A binder for this site on the DUF1722 domain-containing protein from Bacillota had to solve a problem of mixed chemistry. On a largely helical surface, valine and leucine side chains lay among amides and charged groups, and covering the former meant displacing some water from the latter. All structures and binding effects described here were predicted from computer-built interfaces, not measured.

The target sequence was: MNQHEKEKLWREYKYEVMWHSQAHYNQIRSVMKDNVEGEVLQRLIDEALALPPSKGAVINTFDHMWGYFKKEADDTEKNRHQTLKADFESEKTTSDELLSFIYTLATKYQSKYLLNSSILKNA

The starting binder, a 117-residue nanobody, was: QLQLVESGGGLVQAGGSLRLSCTASGSAITMGWFRQGPGKEREFVAVIFVADGKAYYVDSVKGRFTISRDNAKNTLYLQMNSLKSEDTAVYYCAATAYGGGEYHYYWGKGTRVTVSS

Backbone model:
């Protein structure tokens, strides 16, 4: 796997990795600064995805993806971001509802990058 | 809370050898070494996956450095042979561990290696 292929793979999976594991996200970023073997990248991605997402990782990733839209979002969407986050923290909603909201924003505001990311392609 | 304590750093002449140790206070799933040379950013050196013991290295250390692990002691090693002045750095142990329902990524405080010409 050449460097271009590694960077493409990482761009596709980074939000799904972050959703499952902030630690793996940070670890992969640390190794990707250098020319590591593509097998290291693939193994770290697979390792992150092998366990269910943590509550903290979900919230953090939700905020990162929301950041793509916060300047364009209207007041209703801004309020829903805050409400969904609070409801998820209090276990009143699910991570699927958070992803559905991000998918709706990505479609409305035409974020091809997020729509092609692994986290939304399987949603 | 996983703690990582590096040891074994010191002054060594070029061409010499040194073994670094990193003792973990608990179990890890992936462990590795990074280094930061004078005026440089921290860079990857080596990683070992605990489940199968497979190890991977940055190209500049292949054939000279060996990463290994004693599972019974939760201790990571870096055997550094044929040392060069370019290997002068603070060496950091890093580990990924599962605890409290999530993964965590930990760093040690580092151990200094100086290679004299």
């Amino acid at each position: 796997m050449n460097q271009h292929e590694k960077e493409k793979l990482w761009r596709e999976y980074k939000y799904e990795v972050m959703w499952h594991s902030q630690a793996h996200y940070n670890q992969i970023r640390s190794v990707m600064k250098d020319n590591v073997e593509g097998e290291v990248l693939q193994r770290l991605i697979d390792e992150a995805l092998a366990l269910p997402p943590s509550k903290g990782a979900v919230i953090n990733t939700f905020d990162h993806m929301w950041g793509y839209f916060k300047k364009e979002a209207d007041d209703t969407e801004k309020n829903r971001h805050q409400t969904l986050k609070a409801d998820f923290e209090s276990e009143k909603t699910t991570s699927d509802e958070l992803l559905s909201f991000i998918y709706t924003l990505a479609t409305k505001y035409q974020s091809k990058y997020l729509l092609n990311s692994s986290i939304l392609k399987n949603a | 809370q996983l703690q990582l304590v590096e040891s074994g750093g010191g002054l060594v002449q070029a061409g010499g050898s040194l073994r670094l140790s990193c003792t973990a206070s608990g179990s890890a799933i992936t462990m590795g070494w990074f280094r930061q040379g004078p005026g440089k950013e921290r860079e990857f050196v080596a990683v070992i996956f605990v489940a199968d013991g497979k190890a991977y290295y940055v190209d500049s250390v292949k054939g000279r450095f060996t990463i290994s692990r004693d599972n019974a002691k939760n201790t990571l090693y870096l055997q550094m042979n044929s040392l060069k002045s370019e290997d002068t750095a603070v060496y950091y142990c890093a580990a990924t561990a599962y605890g409290g329902g999530e993964y965590h990524y930990y760093w040690g405080k580092g151990t200094r290696v100086t290679v004299s010409s």

Numbering ran sequentially along each chain, with no antibody scheme. Each mutation was made in the binder, on the best design so far, and judged against that design.

The first step was p.Tyr56Leu. The tyrosine had rested against target Glu37, Glu39, Val40 and Arg43 and hydrogen-bonded to Glu39. The mutation seemed to leave predicted affinity far lower. No reliable bound arrangement emerged, perhaps because leucine offered neither the broad ring nor the hydroxyl.

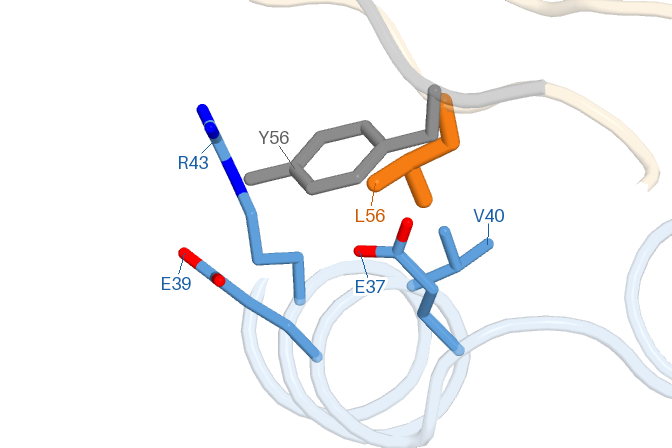
The p.Tyr56Leu variant is laid onto the earlier pose, with the old side chain gray, the new one orange, and target Glu37, Glu39, Val40 and Arg43 blue. Throughout, dashed lines are the polar contacts of just the one model drawn; only those that persist from model to model count as bonds in the text.

Next, p.Glu102Leu replaced a glutamate that had touched and hydrogen-bonded to target Ser54. In the predictions, it fell far short of the best design so far. Its placement was uncertain, but a hydrocarbon side chain could not have kept that bond, which may explain the loss.

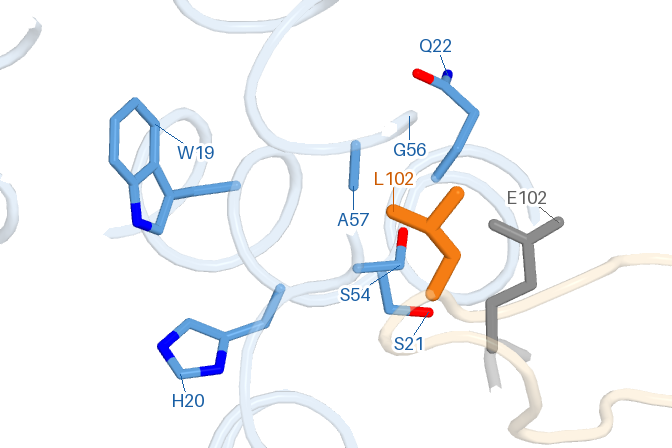
The p.Glu102Leu variant is overlaid on the earlier pose near target His20, Ser21, Ser54 and Ala57.

The mutation p.Gly53Asp altered a position with no consistent target contact. When it was put into the binder, predicted affinity rose, and Asp53 was carried forward. The aspartate found no steady partner either, so its contacts did not explain the gain. An effect on loop conformation was possible, since aspartate allows the backbone less freedom than glycine.

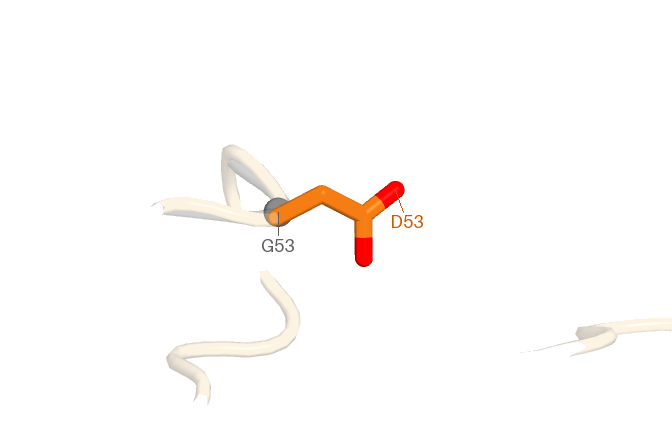
The site of p.Gly53Asp is shown, with no target residue near enough to draw.

With p.Tyr105Thr, a small branched alcohol replaced a ring that had lain against target Ala23, Asn26 and Gln27. Under this mutation, computed affinity went down sharply. The complex could not be modelled with confidence; threonine was probably too short to cover the same stretch of helix.

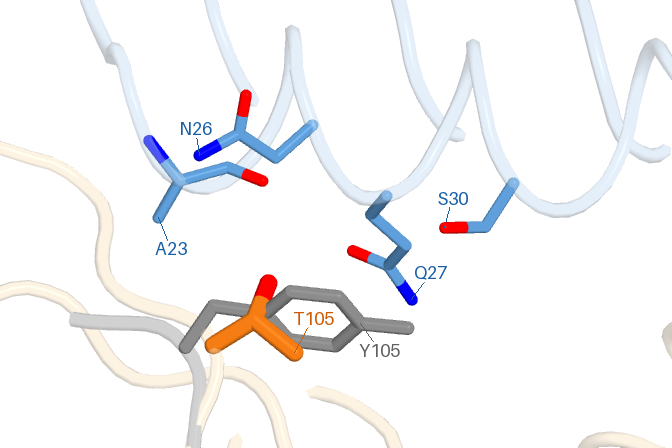
The p.Tyr105Thr variant is laid onto the earlier pose beside target Ala23, Asn26, Gln27 and Ser30.

The following step, p.Phe49Arg, changed a residue nestled against target Arg43 and Leu44. After it, the binder was predicted to hold the target far more loosely than the best design so far did. No dependable pose was found. Losing the nonpolar ring was a likely cause, perhaps compounded by placing a positive charge beside Arg43.

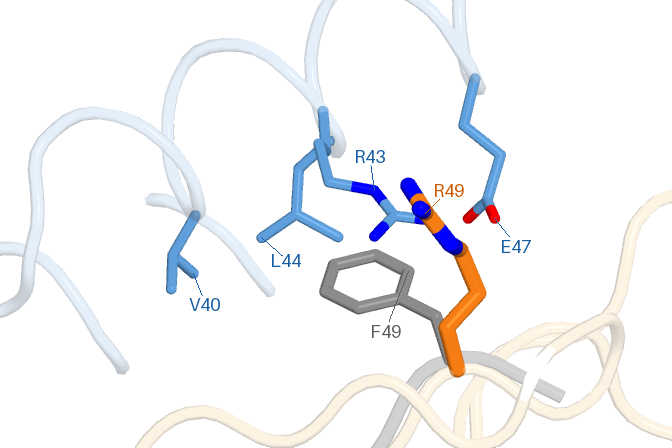
The p.Phe49Arg variant is overlaid on the earlier pose with target Val40, Arg43, Leu44 and Glu47.

In p.Thr30Arg, the outgoing threonine had hydrogen-bonded to target Glu47. Following the mutation, predicted binding was reduced. Arginine formed a salt bridge with Glu47, hydrogen-bonded to target Gln27 and leaned on target Leu44. Elsewhere, however, binder Phe34 lost contact with target Ser30, and binder Tyr105 with target Asn26. Accommodating the longer side chain may have shifted the interface at a cost exceeding the local gains.

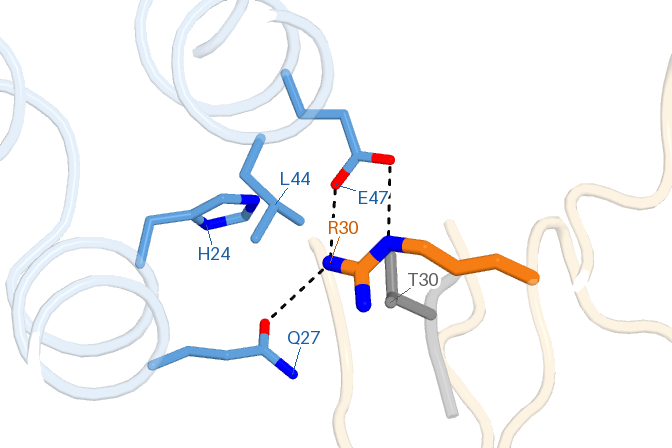
The mutation p.Thr30Arg is shown among target His24, Gln27, Leu44 and Glu47.

Then came p.Tyr56Trp. In the Asp53 design, the tyrosine touched target Glu37, Glu39, Val40 and Arg43, hydrogen-bonding to both Glu39 and Arg43. The mutation appeared to leave modelled affinity much lower, and its contacts could not be assigned. Taken with leucine, tryptophan suggested that neither hydrophobicity nor aromaticity could substitute for tyrosine's particular shape and hydroxyl.

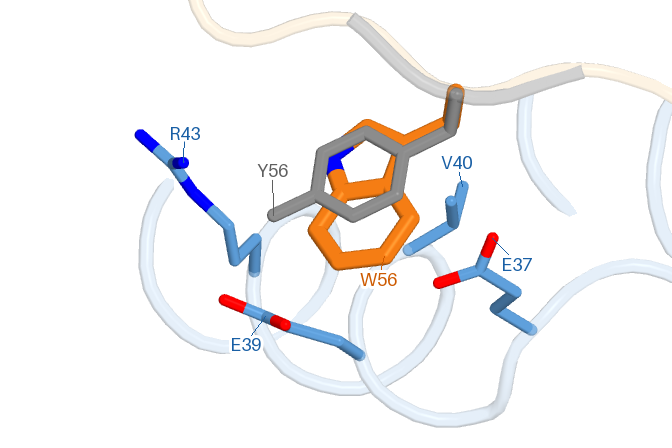
The p.Tyr56Trp variant is laid onto the earlier pose beside target Glu37, Glu39, Val40 and Arg43.

The mutation p.Glu102Ser shortened the side chain that hydrogen-bonded to target Ser54. Its computed standing was far below the best design so far, with no trustworthy pose. Serine can form hydrogen bonds, yet it fared like leucine, implying that glutamate's reach or charge mattered beyond simple polarity.

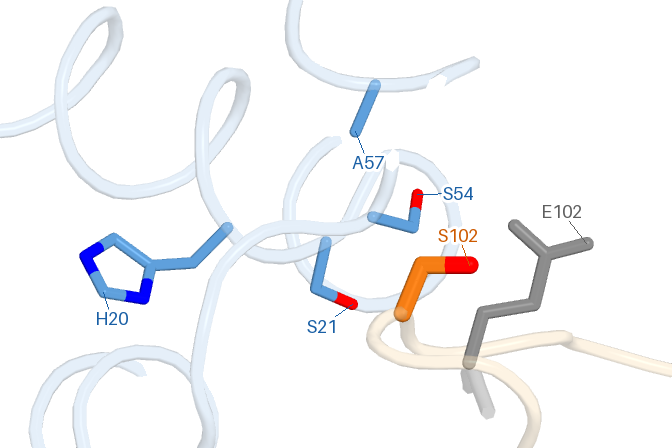
The p.Glu102Ser variant is overlaid on the earlier pose near target His20, Ser21, Ser54 and Ala57.

Next, p.Tyr105Asp exchanged the ring covering target Ala23, Asn26 and Gln27 for a carboxylate. When it entered the binder, predicted affinity fell steeply. The bound geometry was unresolved. Like threonine, aspartate lacked the ring's surface, and its charge may have been costly to remove from water beside neutral partners.

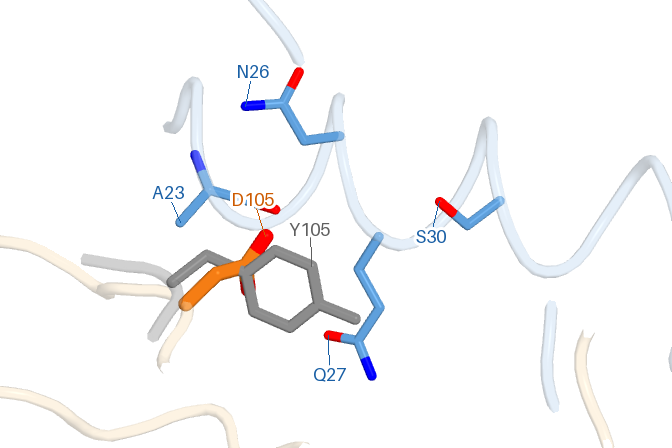
The mutation p.Tyr105Asp is shown with target Ala23, Asn26, Gln27 and Ser30.

With p.Phe49Gln, a neutral amide replaced the ring adjoining target Arg43 and Leu44. Under this change, expected affinity went far down, and no convincing complex emerged. Since glutamine carried no charge, repulsion alone could not account for both results here; lost nonpolar packing could.

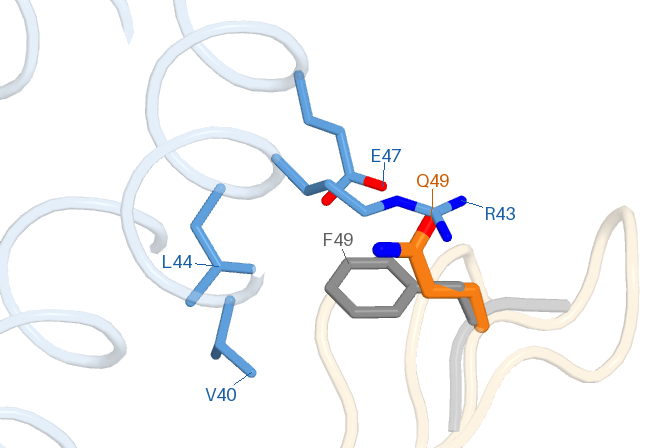
The p.Phe49Gln variant is laid onto the earlier pose beside target Val40, Arg43, Leu44 and Glu47.

The mutation p.Val47Trp enlarged a side chain that had met target Val40. Afterwards, the binder's predicted hold was much looser than that of the best design so far. The new contacts were uncertain, but a snug meeting of two valines plausibly left no room for an indole.

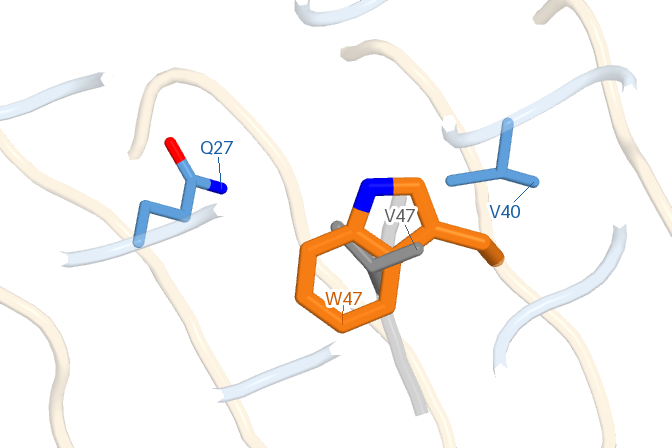
The mutation p.Val47Trp is shown with target Gln27 and Val40.

In p.Tyr105Gln, a flexible amide took the place of the ring against target Ala23, Asn26 and Gln27. Following this mutation, modelled binding was greatly reduced, and the binder could not be placed reliably. Glutamine reached farther than threonine or aspartate, so the three results together pointed to a need for the broad aromatic face.

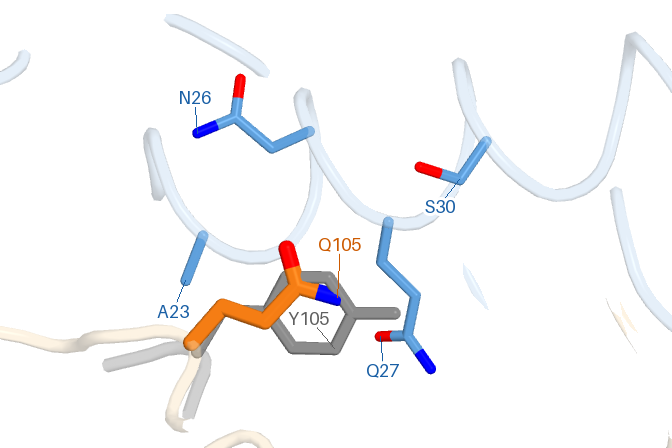
The mutation p.Tyr105Gln is shown beside target Ala23, Asn26, Gln27 and Ser30.

Next, p.Phe49Gly removed altogether the side chain touching target Arg43 and Leu44. This seemed to leave computed affinity far lower, without a well-defined pose. Glycine added neither bulk nor charge, which strengthened the inference that the ring itself was needed, although backbone flexibility might also have contributed.

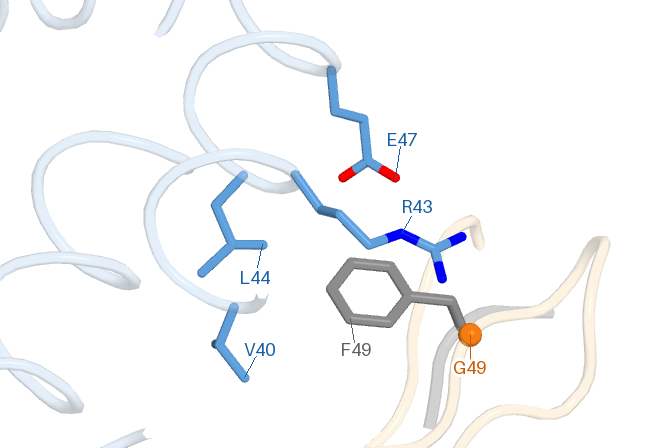
The p.Phe49Gly variant is overlaid on the earlier pose with target Val40, Arg43, Leu44 and Glu47.

The mutation p.Thr96Ile replaced a threonine that had hydrogen-bonded to target Gln27. In the predictions, it outperformed the best design so far by a wide margin, and Ile96 was carried forward alongside Asp53. Isoleucine gave up the hydrogen bond and settled against target Ala23, His24 and Gln27. It retained threonine's branching while adding nonpolar surface, and burying that surface probably repaid more than a bond for which water could compete.

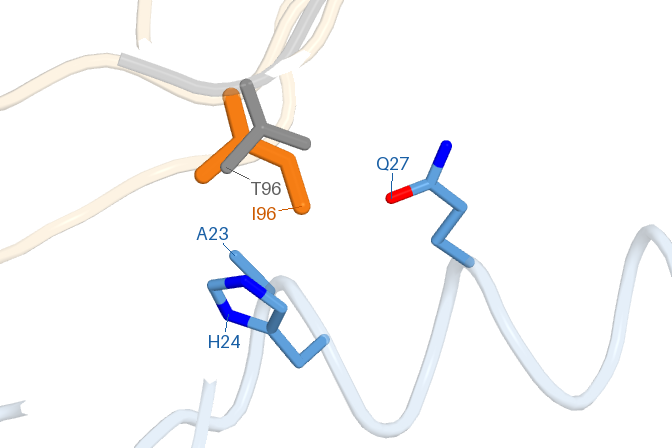
The mutation p.Thr96Ile is shown with target Ala23, His24 and Gln27.

On this background, p.Tyr103Lys changed a residue resting on target Leu51. When it was introduced, predicted affinity fell heavily. No secure arrangement was obtained; a flexible, charged side chain was presumably a poor substitute for a ring against leucine.

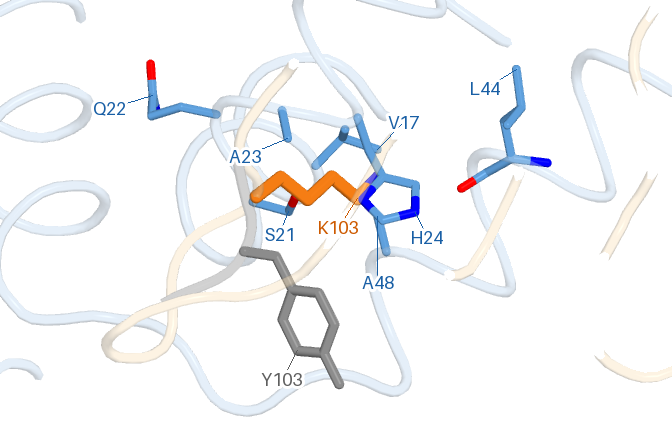
The p.Tyr103Lys variant is laid onto the earlier pose near target Ser21, Ala23, His24, Leu44 and Ala48.

The mutation p.Phe49Gln was then repeated with Ile96 present, the phenylalanine still lying against target Arg43 and Leu44. Under it, computed affinity again went down sharply, and the pose remained doubtful. The added packing at binder position 96 apparently could not compensate for the missing ring.

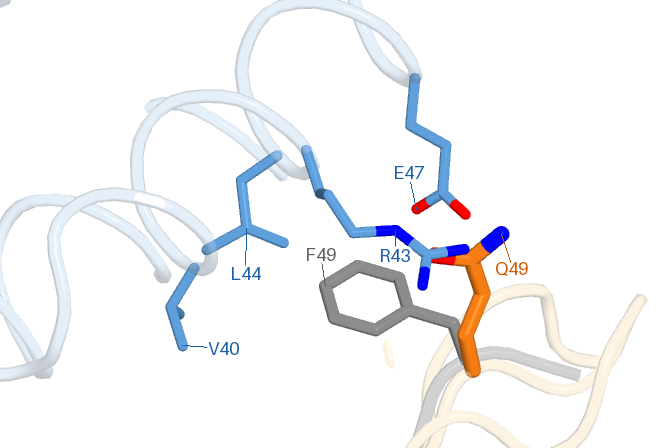
The repeated p.Phe49Gln variant is overlaid on the earlier pose beside target Val40, Arg43, Leu44 and Glu47.

The best design overall was p.Gly53Asp/p.Thr96Ile, which had a confidently modelled interface and was predicted to bind far better than the start. Its sequence was: QLQLVESGGGLVQAGGSLRLSCTASGSAITMGWFRQGPGKEREFVAVIFVADDKAYYVDSVKGRFTISRDNAKNTLYLQMNSLKSEDTAVYYCAAIAYGGGEYHYYWGKGTRVTVSS

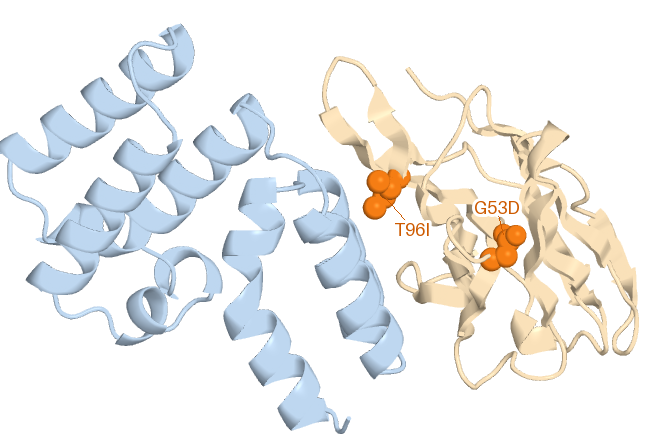
The whole final complex is shown with the target pale blue, the binder pale orange, and the side chains from p.Gly53Asp/p.Thr96Ile as orange spheres.

The predictions favored a binder that laid aromatic side chains across this site: Phe49 against target Arg43 and Leu44, Tyr56 against target Glu39, Val40 and Arg43, Tyr103 against target Leu51, and Tyr105 against target Ala23, Asn26 and Gln27. They also favored branched aliphatic residues at binder Val47 and Ile96, a long acidic side chain at binder position 102 for target Ser54, and aspartate over glycine at binder position 53. Binder Phe34 and Phe44 added packing around target Val31, and binder Glu41, Asp52, Lys54 and Lys62 formed salt bridges with target Lys33, Arg43, Glu39 and Glu37 respectively, though none of these was tested by mutation. The changes to avoid, by these predictions, were trading the tested rings for small or polar side chains, putting leucine or tryptophan at binder position 56, giving up the carboxylate at 102, and adding bulk at 47 or 30, even where it brought a new salt bridge.